# A minibinder against a Pseudoalteromonas HEPN domain

A phenylalanine on a loop, neighbouring a helix rich in isoleucine, gave this site its character. The target was a HEPN domain-containing protein from an unclassified Pseudoalteromonas, possibly just one domain of it, and the binder had 71 residues. All structures and effects on binding came from computer modelling, and none was measured.

Target sequence: MKDEKYISLVCDCLLAFQMLEEGLKILIIGSYEIIAKSTPEEIDFKFDYGSIDDLALKMLIKKYIAVTSNNELIQALKSKDLTKWRNFFAHNAFHHELMKRNSKSQYTEHSYEDLMLVREKIHRLNNDLTKEVIKLRKVKDSI

Starting binder: MSPYELLIKIVKEAFKKFLEYLKENNIEYKSVVGLNIARNEDGKTITYAIVYETKDGDVEEEYFSVDLKDL

Co-folded model of the target and the binder:
């Protein structure tokens, strides 16, 4: 029961980070599509859209910040903890569970309450990115 | 104004200045491969970098700025 709640929270956070990364990819690609359509004919604009799909979260944040003017979202995405949390859930969260099973005393970095706060933060970011996608599609459809 | 409407205005101004830069410096280029935007801390100006490929295959950046009220 206790382990099941922890595992469920870790899985929720992993899914939320995957959604965040996909949302960022959509926003980056869509922003460059707007740039391309707004580029004068005399400019040969060539952007490698395939280069976005393989980027880690840190690079996705950097790329999106470079094409957006939404300052509030920029500040939220610049959180130094965001990349650390993504790496924790991707690489360490289940390792900590396995170490508990082995009765080894391991450094436990994060409380359940801390992980719940992280989930809430990522969820708010995903909601904000969804709003940005809607705005982006509206502008893209109008040009 | 939405961020994406502002992006359109920035792009048009950025490439206008880039074309003037190419002409004034007699620069031949192959293609533009990126546009990077940075908001200045004064809140009044935007700096942008046009990333382009030269005729020789090198990647160069040229920097420009614009006052938001001029967009």
């Amino acid at each position: 029961m206790k382990d099941e709640k922890y595992i469920s929270l870790v899985c929720d956070c992993l899914l939320a980070f995957q959604m965040l990364e996909e949302g960022l990819k959509i926003l980056i690609i869509g922003s460059y599509e707007i740039i391309a359509k707004s580029t004068p004919e005399e400019i040969d604009f060539k952007f490698d859209y395939g280069s976005i799909d393989d980027l880690a979260l840190k690079m996705l944040i950097k790329k999106y910040i470079a094409v957006t003017s939404n300052n509030e979202l920029i500040q939220a995405l610049k959180s130094k903890d965001l990349t650390k949390w993504r790496n924790f859930f991707a690489h360490n969260a289940f390792h900590h569970e396995l170490m508990k099973r082995n009765s080894k005393s391991q450094y436990t970095e994060h409380s359940y309450e801390d992980l719940m706060l992280v989930r809430e933060k990522i969820h708010r970011l995903n909601n904000d990115l969804t709003k940005e996608v809607i705005k982006l599609r509206k502008v893209k459809d109008s040009i | 104004m939405s961020p994406y409407e502002l992006l359109i205005k920035i792009v048009k101004e950025a490439f206008k200045k880039f074309l003037e830069y190419l002409k004034e410096n007699n620069i031949e280029y192959k293609s533009v491969v990126g546009l990077n935007i940075a908001r200045n801390e004064d809140g009044k100006t935007i700096t942008y970098a046009i990333v382009y490929e030269t005729k020789d295959g090198d990647v160069e950046e040229e920097y420009f700025s614009v006052d938001l009220k001029d967009l």

The binder's first helix lay along the target's I34 and I35, with one end near L136 and V139 and the other against the loop carrying I43 and that phenylalanine, F45. The binder's first strand made backbone hydrogen bonds with the target's D44, K46 and A66. Each design was made from the running best and compared with it.

## The target loop and the binder's first helix

F15L+V32T gave a poorer predicted binder. Leucine at binder position 15 still reached the target's T39 and I43, but no longer P40 or F45. Threonine at 32 gave up valine's packing on I43 and F45 and its backbone bond to K46. Both mutations thinned the nonpolar cover of the loop, a plausible cause of the loss.

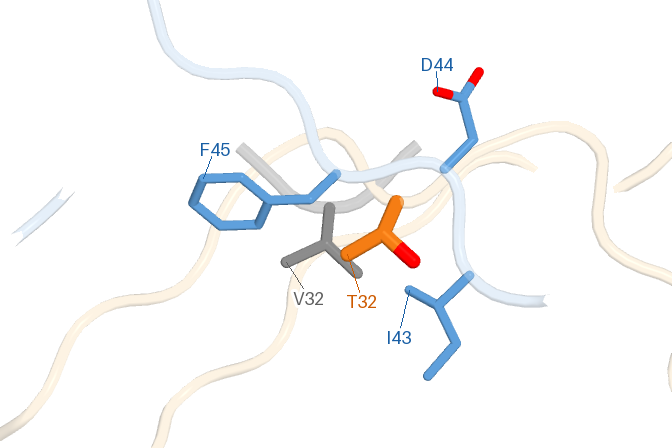
V32T beside target I43, D44 and F45, with the old side chain gray, the new one orange and target residues blue. Each close-up shows one of several predicted models, with close polar atoms joined by dashes; the text counts only contacts that most of the models share.

Y4A+L19I left predicted affinity about the same, and the starting binder remained the running best. Its Y4 had packed on the target's I34, K135, L136 and V139 and hydrogen-bonded to Y64 and E132, whereas alanine touched only V139. Isoleucine at 19 kept leucine's contacts with target E42 and I43. The binder's N36 gained a hydrogen bond to target Y32, but the contacts did not clearly explain why losing the tyrosine cost so little.

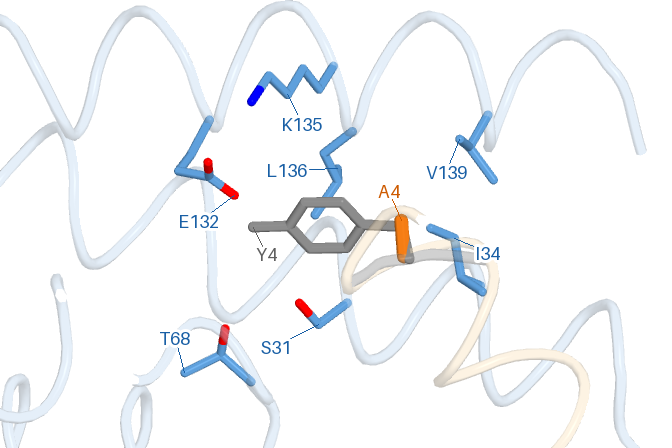
Y4A with target I34, E132, K135, L136 and V139.

I8A was predicted to improve binding greatly and became the running best. Isoleucine had packed on the target's I34, while alanine only grazed I34 and S38. New contacts appeared between binder K12 and target S38, and between binder I37 and target V67. The branched side chain may have been propping the helix away from its best seat.

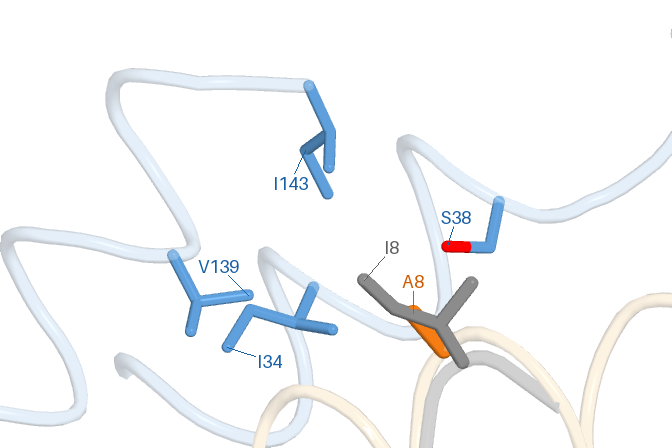
I8A near target I34 and S38.

Predicted affinity was far lower with Y4K+L6F. Lysine at 4 kept only the contact with target V139, losing the tyrosine's hydrogen bonds and its other packing. Phenylalanine at 6 pressed on target V67, T68 and S69, where leucine had just brushed S69. The binder shifted, and its K12 left target S38, so the added bulk may have come at the expense of the overall fit.

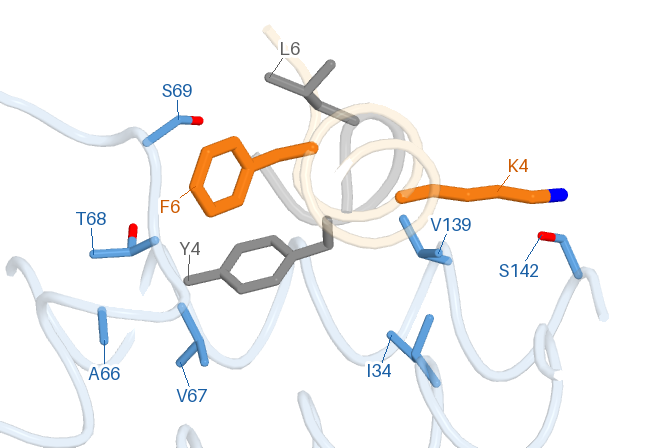
Y4K and L6F with target I34, V67, T68, S69 and V139.

Y4V+A8I was also a much poorer predicted binder. Valine at 4 reached only the target's V139. The restored isoleucine at 8 packed on target I34 again, while binder L7 lost I34 and binder K12 lost target S38. Undoing the helpful I8A could account for much of the drop, leaving valine's share uncertain.

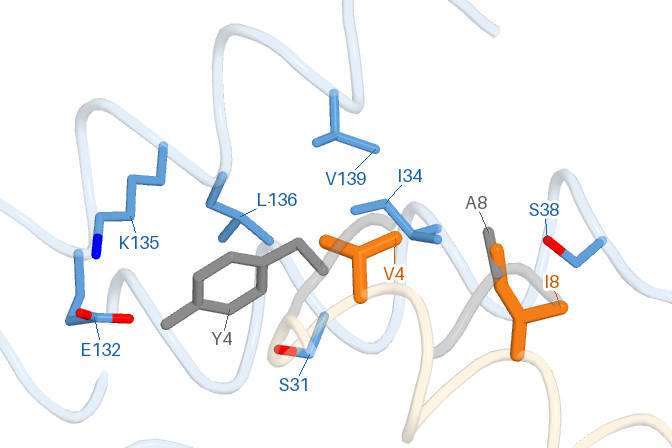
Y4V and A8I among target I34, S38, L136 and V139.

## Where the binder's helix and strand met the target

V11T+N36E was expected to help, and the running best now carried both mutations along with I8A. Threonine at 11 packed on the target's I35 and S38 as valine had, and glutamate at 36 rested on target A66 as asparagine had. Binder L35 picked up packing on target I35. A hydroxyl might suit the neighbouring serine, but the nearly unchanged contacts did not show which mutation mattered.

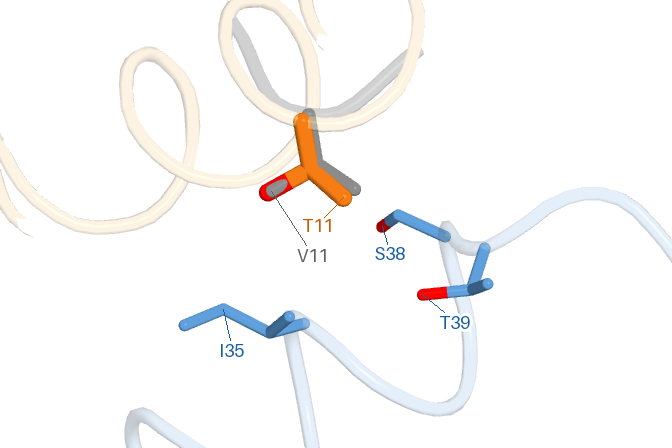
V11T beside target I35, S38 and T39.

L7A+I37L was predicted to impair binding severely, and the model could not place the binder reliably. L7 had nestled against the target's S31, I34 and I35, while I37 had packed on V67 and shared a backbone bond with A66. Alanine probably left a hollow, and leucine suits a strand less well than isoleucine does, so either could have contributed.

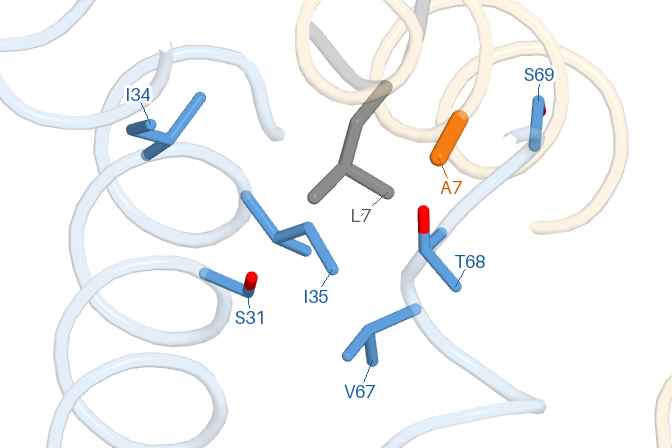
L7A with target S31, I34 and I35.

R39E made no appreciable difference to predicted affinity and was not kept. The binder's arginine had by then only skimmed target S69 and N71, and glutamate formed no lasting contact. Charge seemed to matter little at this edge.

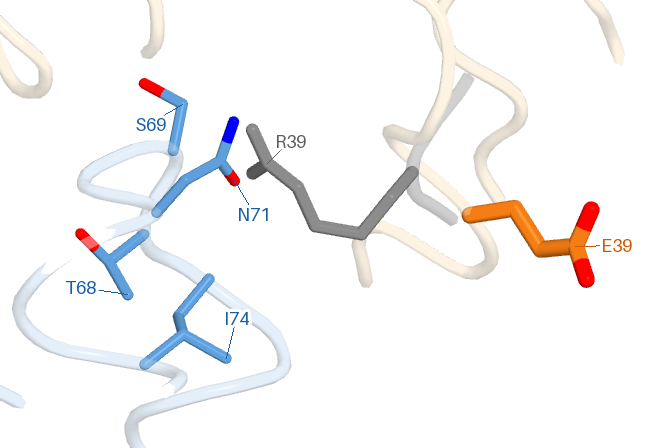
R39E near target T68, S69 and N71.

L7Y+K12Q yielded a far poorer predicted binder, with no dependable bound structure. Leucine's place against target S31, I34 and I35 may have been too tight for a phenol ring. Glutamine also replaced the lysine that had leaned on target S38, and the two effects could not be separated.

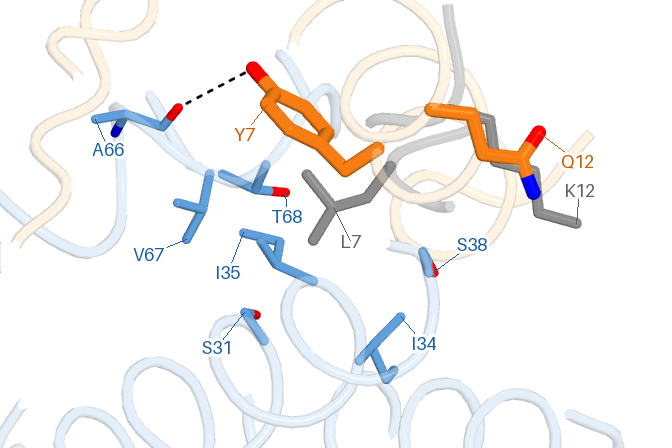
L7Y and K12Q with target S31, I34, I35 and S38.

Y4S+F15E was expected to hurt badly, and again the binder's placement was uncertain. The pair removed aromatic rings from both ends of the helical contact, one by target L136 and V139, the other on T39, P40, I43 and F45. A carboxylate in that largely nonpolar loop patch would probably be costly to strip of water.

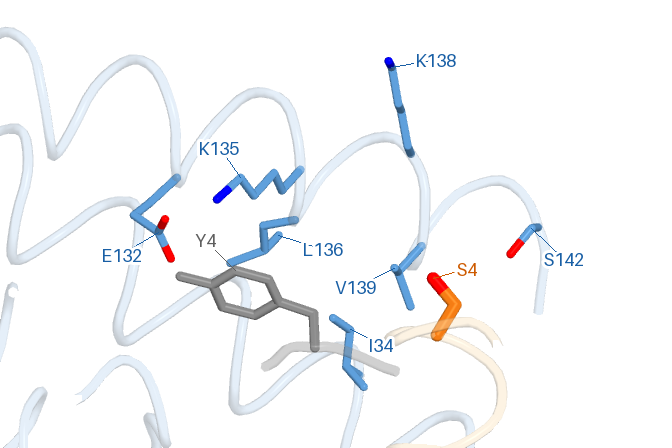
Y4S, with the variant laid onto the earlier design's pose, near target I34, E132, L136 and V139.

With K12L+F18L, predicted affinity fell. Position 12 traded its contact with target S38 for one with P40, and leucine at 18 hardly reached the target I43 on which phenylalanine had packed. Binder L35 also lost its backbone hydrogen bond to target Y32. A looser hold on the loop and along the strand may have outweighed the new contacts.

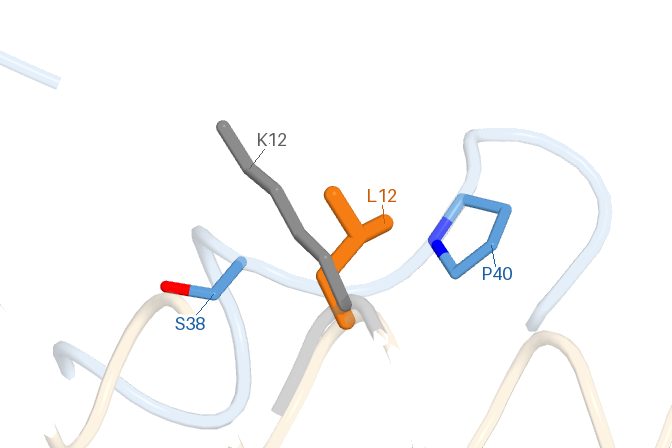
K12L with target S38 and P40.

L6Q+E36M was about as good a predicted binder as the running best, which stayed in place. Glutamine at 6 made a hydrogen bond to target S69, while methionine at 36 had less contact with target A66 than glutamate had. Either both changes were minor or they offset each other.

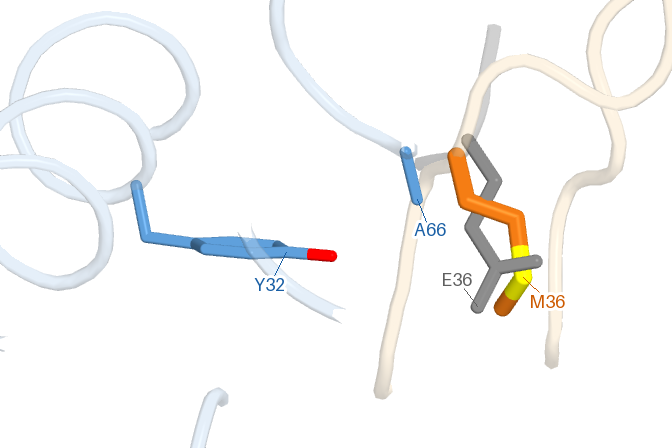
E36M near target Y32 and A66.

L7F+F15T lowered predicted affinity sharply, and no trustworthy complex emerged. Phenylalanine at 7 may have crowded target S31, I34 and I35, while threonine at 15 was probably too short to span the loop from T39 to F45. Without a reliable structure, both explanations remained conjecture.

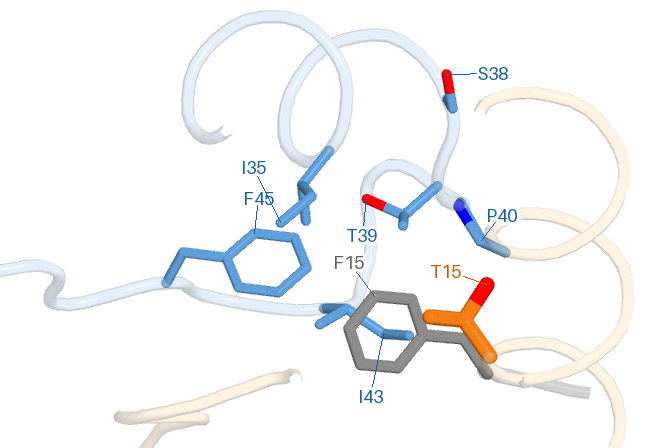
F15T with target T39, P40, I43 and F45.

## The binder's strand and the target's aromatic residues

V33T+L35Y was a better predicted binder and took over as the running best. Tyrosine at 35 kept the backbone hydrogen bond to target Y32 and the packing on target I35, and extended to F45. Threonine at 33 only brushed target K46, much as valine had brushed F45, K46 and F47. Binder E36 now formed a salt bridge with target K63, and binder I37 packed on A66. The strand appeared better seated, though neither mutation could be credited alone.

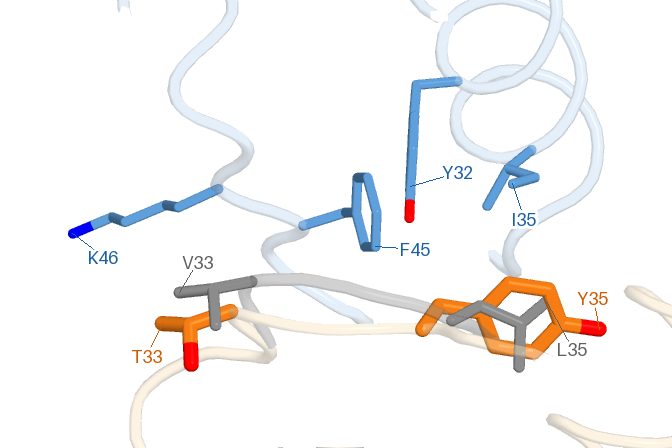
L35Y and V33T with target Y32, I35, F45 and K46.

Y35N was expected neither to help nor to hurt, so the tyrosine stayed. Asparagine kept the backbone bond and packed on the target's Y32 and I35, but lost F45. The salt bridge from binder E36 to target K63 disappeared too. Neither the ring nor that bridge therefore seemed essential to the preceding gain.

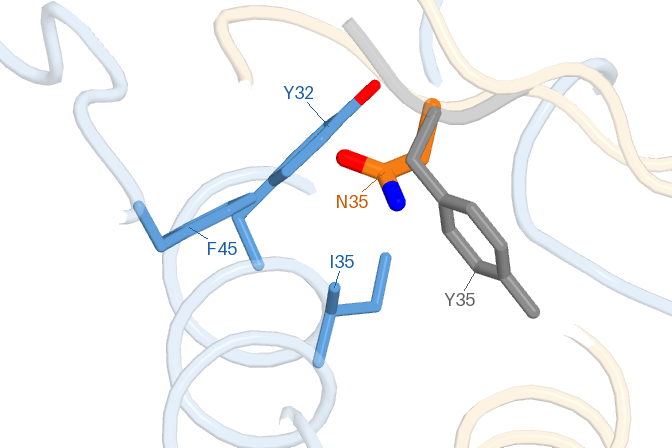
Y35N with target Y32, I35 and F45.

V32A+D42L was predicted to impair binding heavily. Like threonine before it, alanine at 32 lost the packing on target I43 and F45 and the backbone bond to K46, keeping the one to D44. Binder Y35 also let go of F45. Position 42, in a binder loop, went from a faint touch on target N71 to no stable contact. Valine was the likelier loss, since it seemed to support both the packing and the backbone pairing.

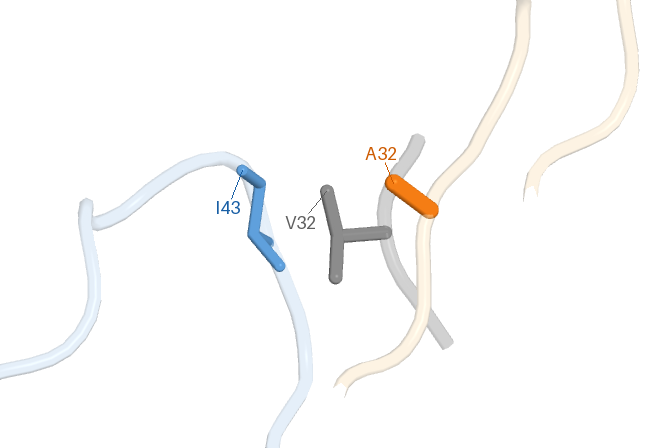
V32A near target I43, with the old binder laid onto the new pose.

## The binder's helix and the rim of the site

L7M+L19E produced a much poorer predicted binder. Methionine at 7 preserved leucine's contacts with target S31, I34 and I35. Glutamate at 19 still touched target I43, but lost the packing on P40 and E42 and brought its negative charge close to that of E42. Binder Y29 lost its hydrogen bond to the E42 backbone. Repulsion was a reasonable suspect, although methionine could have contributed.

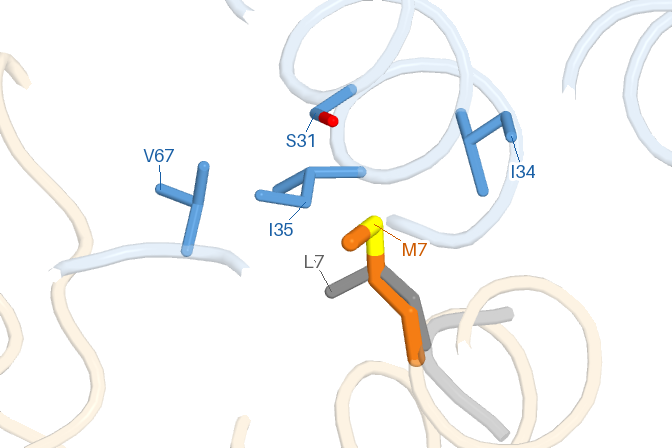
L7M with target S31, I34, I35 and V67.

Y4F+L6N was expected to hurt greatly. Phenylalanine at 4 retained most of the tyrosine's packing but, lacking a hydroxyl, lost the hydrogen bonds to target Y64 and E132. Asparagine at 6 made no persistent contact, and the binder shifted, pulling its F18 off target I43. The hydroxyl may have helped position this version of the binder, or asparagine may have weakened the helix. The earlier tolerance of Y4A+L19I argued against an absolute need for tyrosine.

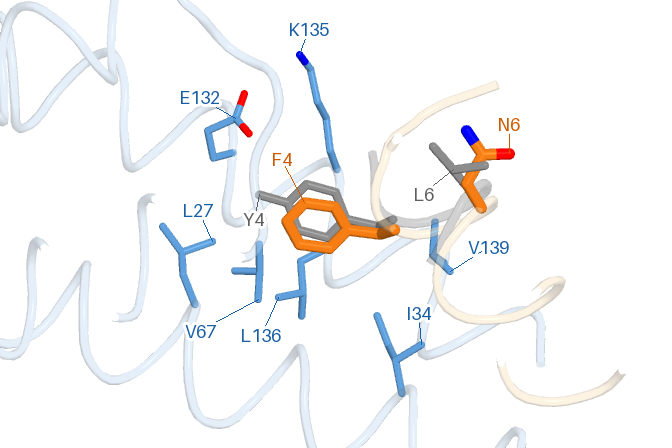
Y4F and L6N with target I34, V67, E132, L136 and V139.

For L7M+N40D, predicted affinity was far lower. Methionine touched the target's S31 and I35 but this time missed I34. Aspartate at 40 lost asparagine's faint contacts with target S69 and N71, and binder E36 left target A66. Methionine's recurrence in poor designs suggested that leucine's branched shape mattered, though it was never tested alone.

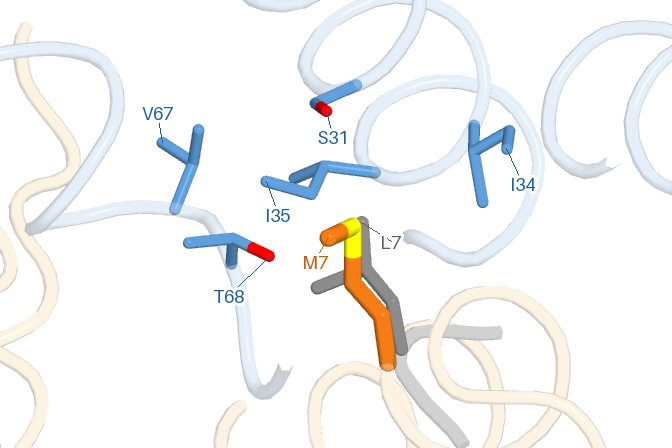
L7M with target S31, I34, I35 and T68.

## The whole interface

The best design overall carried I8A+V11T+V33T+L35Y+N36E. It was a far better predicted binder than the start, and its interface was modelled with confidence.

Final binder: MSPYELLAKITKEAFKKFLEYLKENNIEYKSVTGYEIARNEDGKTITYAIVYETKDGDVEEEYFSVDLKDL

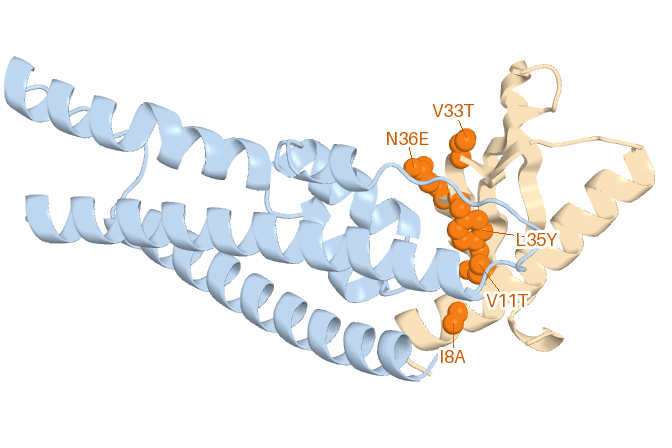
The final complex, with the target pale blue, the binder pale orange and side chains that differ from the start as orange spheres.

The predictions favored a close, mostly nonpolar fit along the target's I34 and I35. The clearest lesson was a small side chain at binder position 8, where alanine far outperformed isoleucine. Leucine was preferred at 7: every design with a smaller, aromatic or more flexible replacement fared much worse, though each carried a second mutation. Tyrosine at 4, reaching target Y64 and E132, was the safer choice, since all its replacements after I8A came in much poorer designs.

On the target loop around I43 and F45, the predictions favored phenylalanine at binder positions 15 and 18, valine at 32, and leucine or isoleucine at 19. They counted against smaller or polar residues there, particularly an acid beside the target's E42.

The favored strand kept its backbone bonds to target D44, K46, Y32 and A66, and allowed more freedom in its outer side chains. Binder position 35 accepted tyrosine or asparagine, and 39 accepted either charge. Threonines at 11 and 33 and glutamate at 36 belonged to the best predicted combination, but their individual contributions remained unresolved.